# A nanobody against a DUF35 domain-containing protein

The target is a DUF35 domain-containing protein from Burkholderiaceae.

Target sequence: MAALTVFECAACGHREFPRPLLCPACGGMQFVAADAGRGRVEEVTALHRRSADGDELAWLATVLTGAGPRVIARLDDAPGQGAVVALRIDADGAIRAEPV

Starting nanobody, numbered sequentially along the chain: DVQLVESGGGLVQPGGSLRLSCAASGFTFSRYAMGWFRQAPGKEREFIGAINSNGDEEYYAISERGRFTISRDNSKNTLYLQMNSLRPEDTAVYYCAAVSGLLPDYIFTHRAEYWGQGTLVTVSS

Structure prediction before any mutation:
Amino acid sequence: MAALTVFECAACGHREFPRPLLCPACGGMQFVAADAGRGRVEEVTALHRRSADGDELAWLATVLTGAGPRVIARLDDAPGQGAVVALRIDADGAIRAEPV
Amino acid sequence: DVQLVESGGGLVQPGGSLRLSCAASGFTFSRYAMGWFRQAPGKEREFIGAINSNGDEEYYAISERGRFTISRDNSKNTLYLQMNSLRPEDTAVYYCAAVSGLLPDYIFTHRAEYWGQGTLVTVSS
Repeated sequence: MAALTVFECAACGHREFPRPLLCPACGGMQFVAADAGRGRVEEVTALHRRSADGDELAWLATVLTGAGPRVIARLDDAPGQGAVVALRIDADGAIRAEPV
Repeated sequence: DVQLVESGGGLVQPGGSLRLSCAASGFTFSRYAMGWFRQAPGKEREFIGAINSNGDEEYYAISERGRFTISRDNSKNTLYLQMNSLRPEDTAVYYCAAVSGLLPDYIFTHRAEYWGQGTLVTVSS
């Protein structure tokens, strides 16, 4: 797991996640990494998740990153309203949030 | 162009089962997460469940309590919903929807990229 970064257009500075093919603001194709920073939980839902690893409760949240883009992240437990979280991403692109 | 066509709806008795299909065309089905929603008369549209693009993860609204199973066959561009133990409260128009990628944000916003026209399921004796 690594700290989450977002993608910043090298031409105009627009920030996006995940990496777009073209910058939606200016059409540029070059991006640099920017640290997402701490996030703030906005909306939360609980779902049943079924996978090869079994059945479990999944907590999903929209998280507003400090860098600006919103991401969907998974949490281990139901977060408090407006909780501040640390954000990590694995090699497969799954984002996890942990309360700080 | 893009089409999502639901089928398999109809009249079924309480306790019965029904399998819905959603045939997709006009886009690369295997690159999209897919979901099922329903809308009963006079109620807001309700999320039922979703499945990621390769079909190895399924997500369900807590309220379903294991009665429904989502699956997909990417070789046939078809999404399925198996519904068991049906109740009169399941009476609704059922819609399939497509969102690019694995992001279930359409769960929160109901803003999928593509929607079907719906198939009616009626559960009544």

All structures and binding outcomes here are computer predictions rather than measurements.

## The binder's CDR2 and CDR3 loops

Problem: Y59P replaces Tyr59 in CDR2 of the starting design, which the model cannot place reliably on the target. Should I expect it to leave predicted binding intact, or change it?

Solution: Change it, for the worse. The variant has no reliable placement either, so contacts cannot explain the loss.

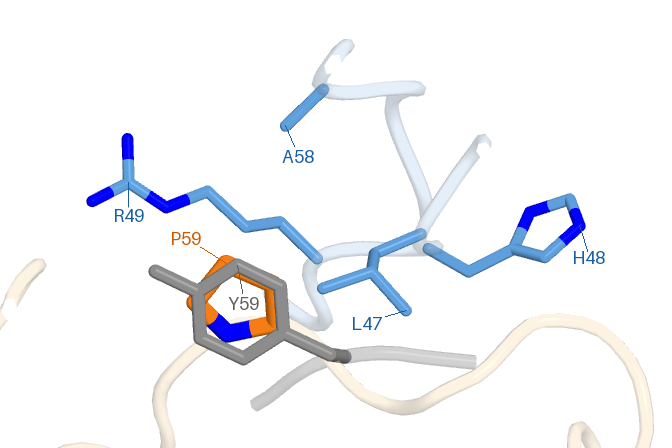
Y59P beside target Leu47, His48 and Arg49, with the old side chain gray, the new one orange and target residues blue. Each close-up shows one of several predicted models, with close polar atoms joined by dashes; the text follows the consensus of the predictions, so the two can differ.

Problem: E57M/P104S removes a charge from CDR2 and a proline from CDR3 of the starting design. Predicted gain, loss or no change?

Solution: Loss. The binding position remains uncertain, and neither mutation can be singled out.

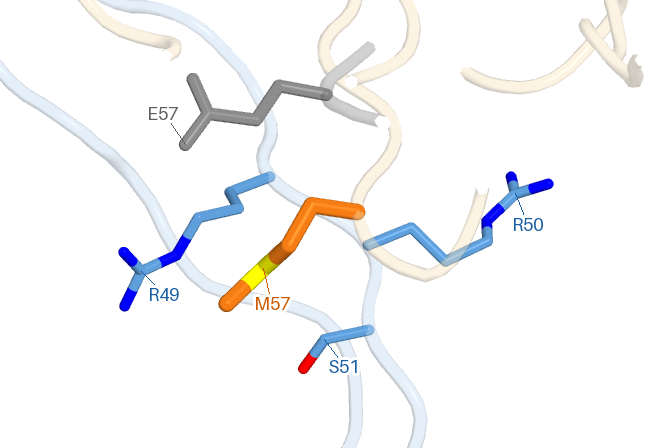
E57M beside target Arg49, Arg50 and Ser51.

Problem: E57Y/F108L adds an aromatic ring to CDR2 of the starting design and removes one from CDR3. What consequence does it have for predicted binding?

Solution: Predicted binding becomes much stronger, and this is the best design so far. A defined complex appears, with binder Tyr57 against target Arg49 and Ser51, and binder Leu108 against target Thr45, Leu60, Ala61 and Ile72. Leucine may fit this largely nonpolar patch more easily than a rigid ring does.

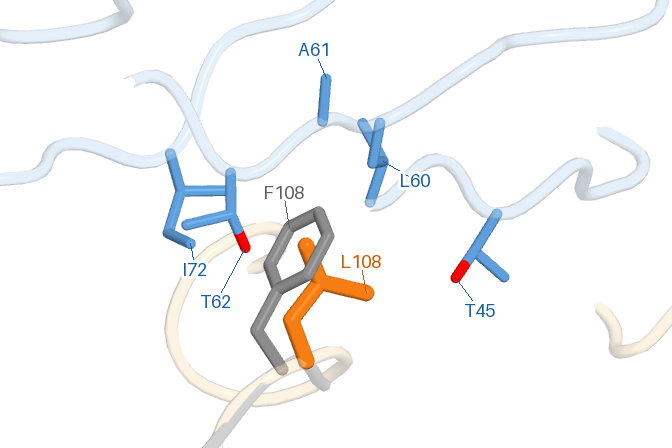
F108L in an overlay of the two binders, with target Thr45, Leu60, Ala61 and Ile72.

Problem: Y57E restores glutamate where binder Tyr57 rests on target Arg49 and Ser51. Should I expect modelled binding to stay intact, or change?

Solution: Change, for the better, and the mutation is kept. Binder Glu57 only grazes target Arg49, Arg50 and Ser51, though its charge probably suits the arginines. Binder Tyr59 gains a hydrogen bond to target Arg74, and binder Leu102 and Leu103 reach target Asp92 and Ala94, while binder Ile107 leaves target Leu47 and Leu60. The design now differs from the start only by F108L, which isolates that mutation's benefit.

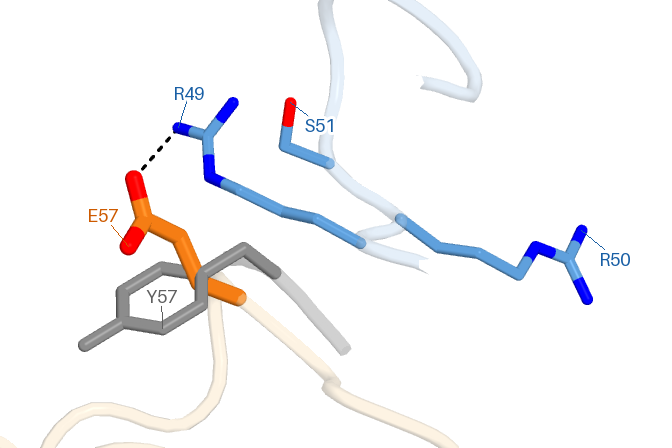
Y57E beside target Arg49, Arg50 and Ser51.

Problem: L108F/T109V/R111G alters CDR3, where Leu108 touches target Leu47 and Leu60, Thr109 touches target Ile72, and Arg111 has no lasting partner. Predicted gain, loss or no change?

Solution: A large loss. Binder Phe108 meets target Thr45, Leu47 and Leu60, and binder Val109 stays on target Ile72, but binder Tyr106 loses its hydrogen bond to that residue's backbone. The bulkier ring may displace the loop, consistent with the earlier preference for leucine, although the other mutations could contribute.

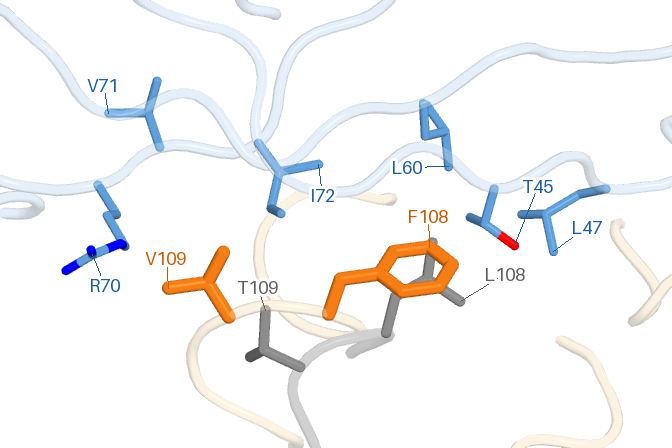
L108F/T109V beside target Thr45, Leu47, Leu60 and Ile72.

Problem: D56I/L103E/Y106S spans both loops. Binder Asp56 brushes target Arg50, Ser51 and Ala52, and binder Leu103 rests on target Ala94. Binder Tyr106 lies against target Phe17 and Ile72, hydrogen bonding to the latter's backbone. What happens to predicted binding?

Solution: It becomes much weaker, and the model no longer settles on a complex. Losing the tyrosine ring and putting a charge on a nonpolar contact are both plausible causes.

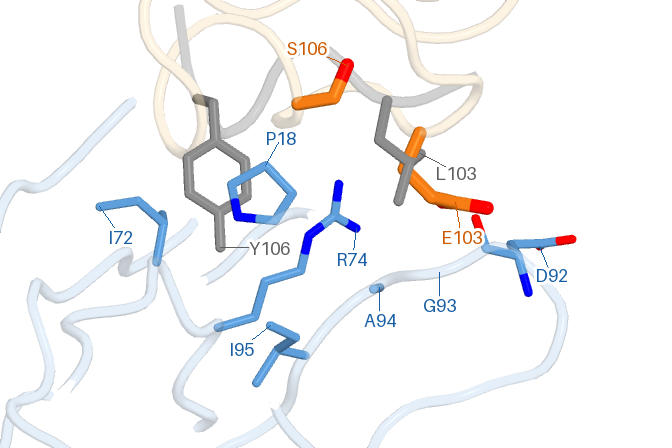
L103E/Y106S overlaid on the earlier complex, with target Pro18, Ile72, Asp92 and Ala94.

## Around target Leu47, Arg74 and Asp92

Problem: Y59F/G101R removes the hydroxyl from binder Tyr59, which lies on target Leu47 and Arg49 and hydrogen bonds to target Arg74. It also enlarges CDR3 Gly101, which has no regular contact. Should I expect predicted binding to hold, or change?

Solution: Change, for the worse. Binder Phe59 touches target Leu47, Arg49, Ala58 and Arg74, while binder Arg101 hardly reaches target Asp92. CDR3 gains some packing, but its Asp105 loses a salt bridge to target Arg74, its Tyr106 loses the backbone hydrogen bond, and its Leu102 leaves target Asp92. Replacing the flexible glycine may distort the loop.

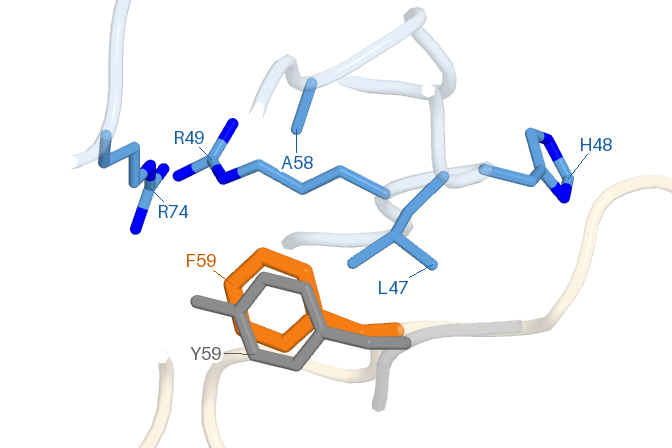
Y59F beside target Leu47, Arg49, Ala58 and Arg74.

Problem: Y59F/L102R/L108I removes the same hydroxyl and replaces two CDR3 leucines, Leu102 on target Asp92 and Leu108 on target Leu47 and Leu60. Predicted gain, loss or no change?

Solution: Gain, and all three mutations carry forward. Binder Arg102 forms a salt bridge with target Asp92, binder Phe59 stays on target Leu47 and Arg49, and binder Ile108 keeps both leucine partners. Binder Glu57 now lies against target Arg49 and pairs with target Arg74. Better charge pairing is a likely reason, though no mutation is tested alone.

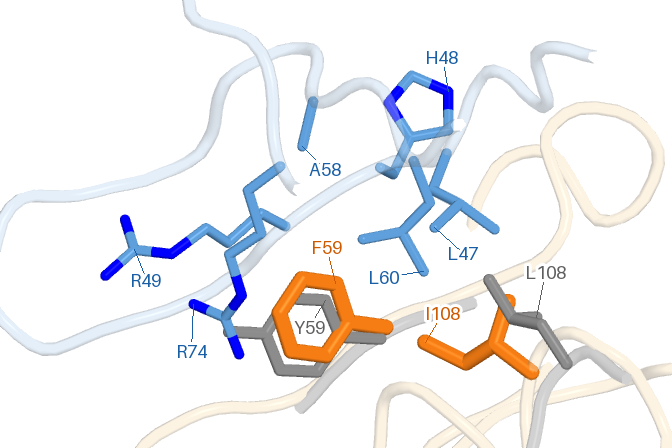
Y59F/L108I beside target Leu47, Arg49, Leu60 and Arg74.

Problem: F59Y/D105E/I108V makes three conservative swaps. Binder Phe59 touches target Leu47 and Arg49, binder Asp105 touches target Leu60 and pairs with target Arg74, and binder Ile108 spans the two target leucines. What consequence does this have for modelled binding?

Solution: It becomes much weaker. The new residues keep those partners, and binder Glu105 adds packing on target Ile72 and Arg74, but binder Glu57 no longer packs against target Arg49. The added hydroxyl may disturb that glutamate, and valine may fill its site less well, though the contacts hardly explain so large a drop.

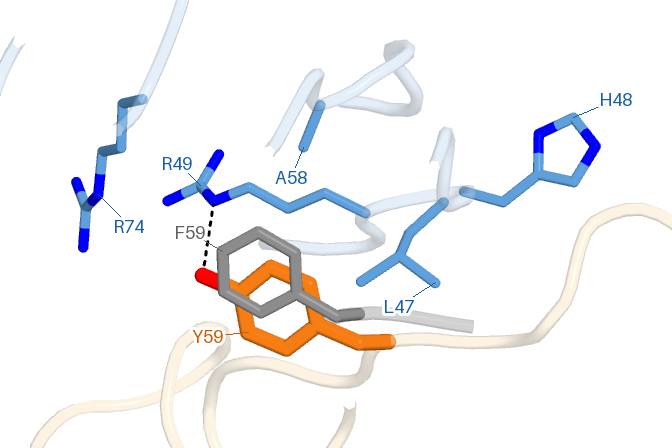
F59Y beside target Leu47, Arg49 and Arg74.

Problem: F59Y/R102G/T109L alters binder Phe59 on target Leu47 and Arg49, binder Arg102 paired with target Asp92, and binder Thr109 on target Ile72. Should I expect predicted binding to stay intact, or change?

Solution: Change, for the worse. Binder Leu109 retains its partner, but binder Tyr59 keeps only target Arg49, and binder Gly102 makes no lasting contact. Binder Glu57 also loses its packing on target Arg49 and its salt bridge to target Arg74. The cost may come from weakened contacts in both loops.

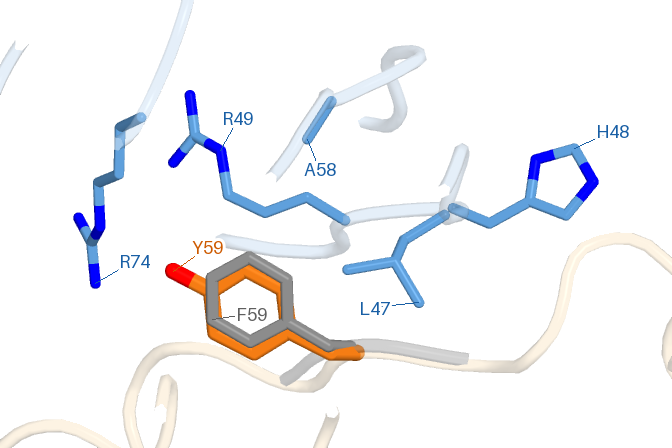
F59Y with target Leu47, His48, Arg49 and Arg74.

Problem: F59M/D105T replaces the binder's ring on target Leu47 and Arg49, and its aspartate on target Leu60 and Arg74. Predicted gain, loss or no change?

Solution: A large loss. Binder Met59 touches only target Arg49, and binder Thr105 meets target Ile72, with no charge for a salt bridge. Binder Leu103 leaves target Gly93, although framework Arg65 gains contact with target His48. The missing ring, the missing charge or both could be responsible.

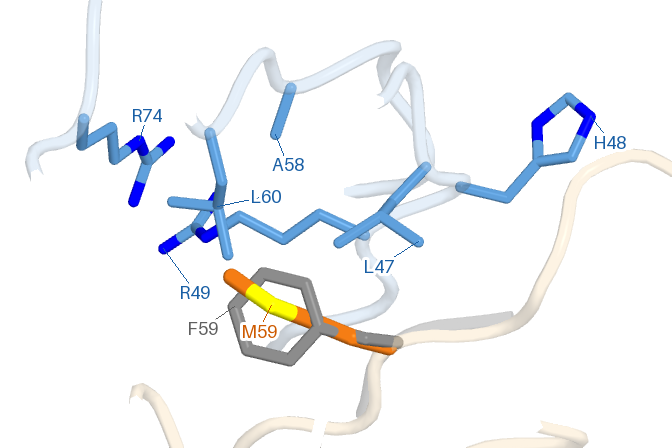
F59M beside target Leu47, Arg49, Leu60 and Arg74.

## Target Arg49 and the Gly93–Ala94 segment

Problem: E57D/P104E shortens binder Glu57, which rests on target Arg49 and forms salt bridges with it and target Arg74. It also replaces binder Pro104, which just grazes the latter. What happens to predicted binding?

Solution: It is about unchanged, and the variant is not kept. Binder Asp57 preserves both salt bridges, while binder Glu104 pairs with target Arg74 and touches target Leu60 and Ile72. The binder shifts, however: its Arg102 trades the salt bridge with target Asp92 for contacts with target Phe17, Gly93 and Ile95, and its Leu103 leaves target Gly93 and Ala94. Gains and losses appear to cancel.

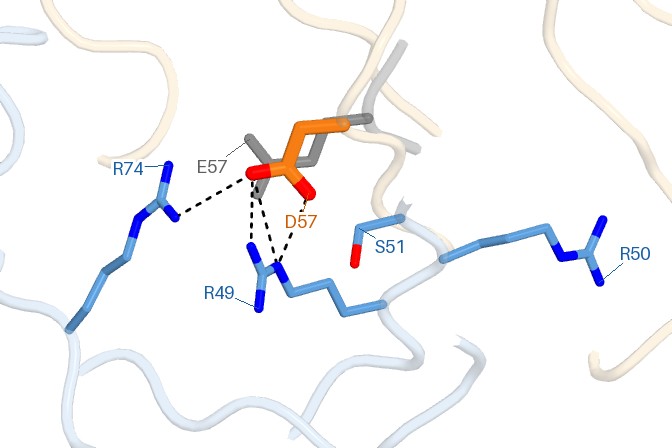
E57D beside target Arg49, Arg50 and Arg74.

Problem: F59Q puts a polar amide where binder Phe59 covers target Leu47 and Arg49. Should I expect it to leave modelled binding intact, or change it?

Solution: Change it, greatly for the worse, leaving no dependable complex. This lone mutation shows that the position matters in its own right. A flat, nonpolar ring probably covers the leucine and the arginine's carbon chain in a way glutamine cannot.

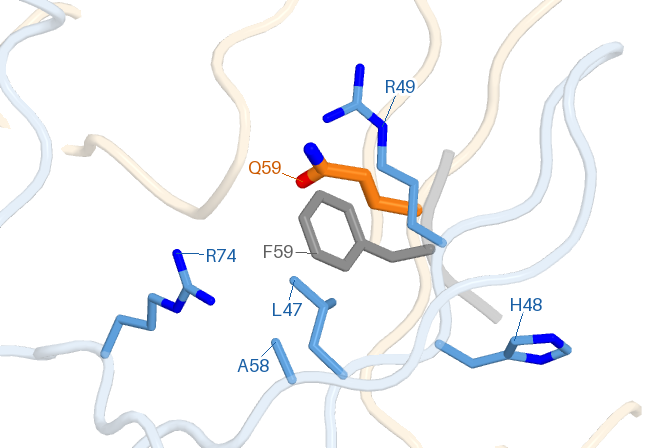
F59Q beside target Leu47, His48 and Arg49.

Problem: E57W/L103F puts aromatic rings in place of binder Glu57, paired with target Arg49 and Arg74, and binder Leu103, on target Gly93 and Ala94. Predicted gain, loss or no change?

Solution: A large loss. Binder Trp57 lies on target Arg49 and Ser51 without salt bridges, and binder Phe103 touches target Arg74 and Ala94. Glutamate also outperforms tyrosine at position 57, so the lost charge is a likely cause, though L103F may share the blame.

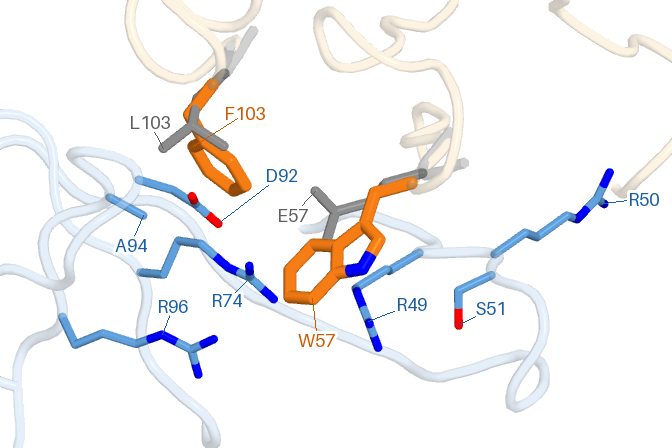
E57W/L103F beside target Arg49, Ser51, Arg74 and Ala94.

Problem: L103T/D105E/R111K alters CDR3, where Leu103 touches target Gly93 and Ala94, Asp105 engages target Leu60 and Arg74, and Arg111 has no consistent partner. What consequence does it have for predicted binding?

Solution: Essentially none, and the best design so far stands. Binder Thr103 touches target Asp92 and Ala94, binder Glu105 keeps the salt bridge and adds target Ile72, and binder Lys111 remains unengaged. Preserving the negative charge at position 105 seems to matter more than side-chain length.

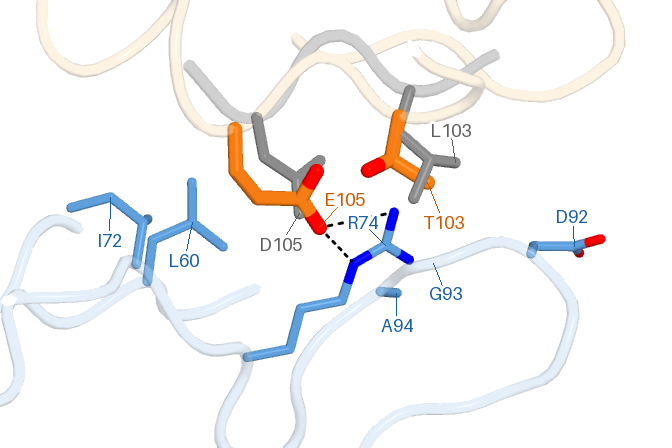
L103T/D105E beside target Leu60, Ile72, Arg74, Asp92 and Ala94.

## CDR3 and the target loop at Phe17 and Pro18

Problem: V99R/R102H replaces CDR3 Val99, which has no regular target contact, and CDR3 Arg102, which pairs with target Asp92. Should I expect predicted binding to stay intact, or change?

Solution: Change, for the better, and both mutations are kept. Binder Arg99 only brushes target Pro18, and binder His102 only brushes target Asp92, while framework Arg65 gains packing on target His48. These contacts do not readily explain the gain, but the salt bridge to target Asp92 is evidently dispensable here.

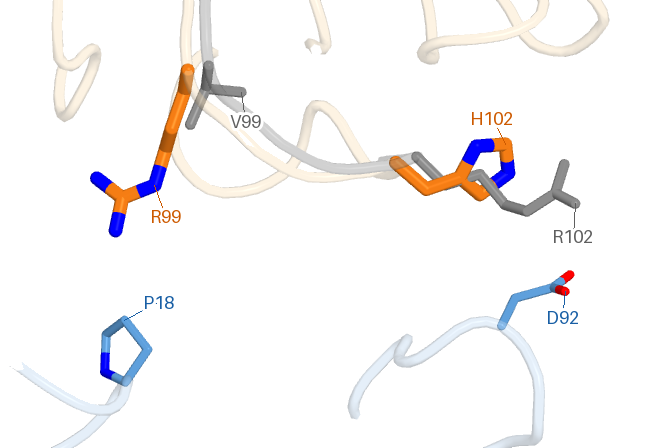
V99R/R102H beside target Pro18 and Asp92.

Problem: F59Y/Y106D/I108V alters binder Phe59, now on target Leu47, Arg49 and Arg74; binder Tyr106, on target Phe17, Pro18 and Ile72; and binder Ile108, on target Leu47 and Leu60. Predicted gain, loss or no change?

Solution: A large loss. Binder Val108 keeps its partners, but binder Asp106 scarcely reaches target Ile72. Binder Tyr59 hydrogen bonds to target Arg74 and leaves target Leu47, and binder Glu57 loses both salt bridges. A small acid probably suits the nonpolar patch poorly, and the new hydroxyl may compete with the glutamate.

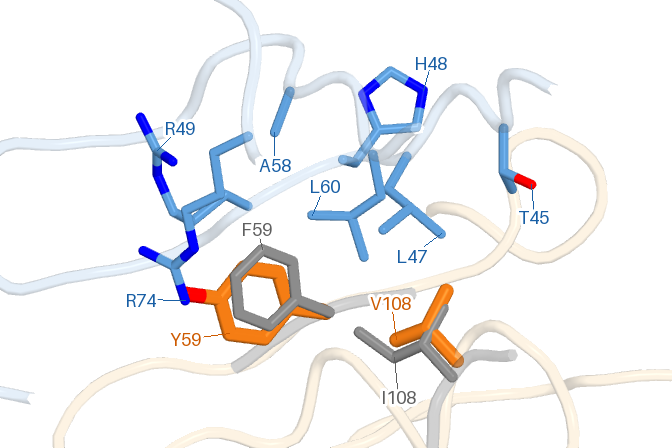
F59Y/I108V beside target Leu47, Arg49, Leu60 and Arg74.

## The whole interface

The best design overall carries Y59F/V99R/L102H/F108I. It is predicted to bind far better than the start, with a confidently modelled interface.

Final sequence: DVQLVESGGGLVQPGGSLRLSCAASGFTFSRYAMGWFRQAPGKEREFIGAINSNGDEEFYAISERGRFTISRDNSKNTLYLQMNSLRPEDTAVYYCAARSGHLPDYIITHRAEYWGQGTLVTVSS

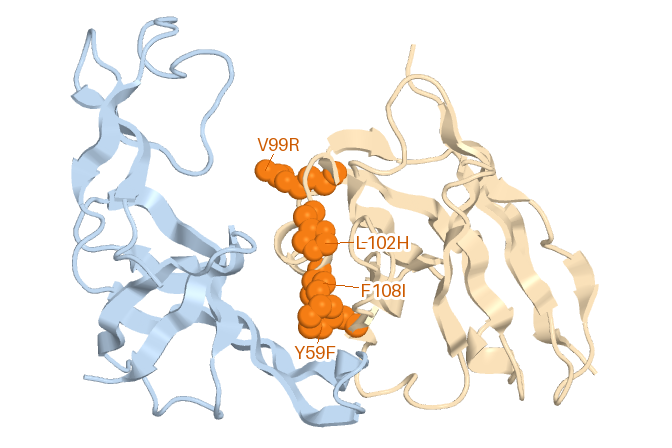
The final complex, with the target pale blue, the binder pale orange and side chains that differ from the start as orange spheres.

The predictions favor a binder that lies along the target strand from Ala46 to Arg50. Binder Glu58 and Tyr60 form backbone hydrogen bonds with target Arg50 and His48 respectively, supported by framework Phe47, Ile62 and Arg65, although no variant tests these positions.

They also favor acids at binder positions 57 and 105, the first facing target Arg49 and both facing target Arg74. For nonpolar packing, they favor phenylalanine at binder position 59 over target Leu47 and Arg49, tyrosine at 106 against target Phe17, Pro18 and Ile72, and isoleucine or leucine at 108 on target Leu47 and Leu60. Binder Leu103 and Thr109 add contacts with target Ala94 and Ile72, and binder Arg99 and His102 are favored as a pair, for unclear reasons.

The clearest things to avoid in the binder are glutamine or proline at 59, an aromatic ring at 57 and phenylalanine at 108. Combined mutations also argue against replacing its Gly101 or Tyr106, neutralizing 105, shrinking 108 to valine or returning 59 to tyrosine.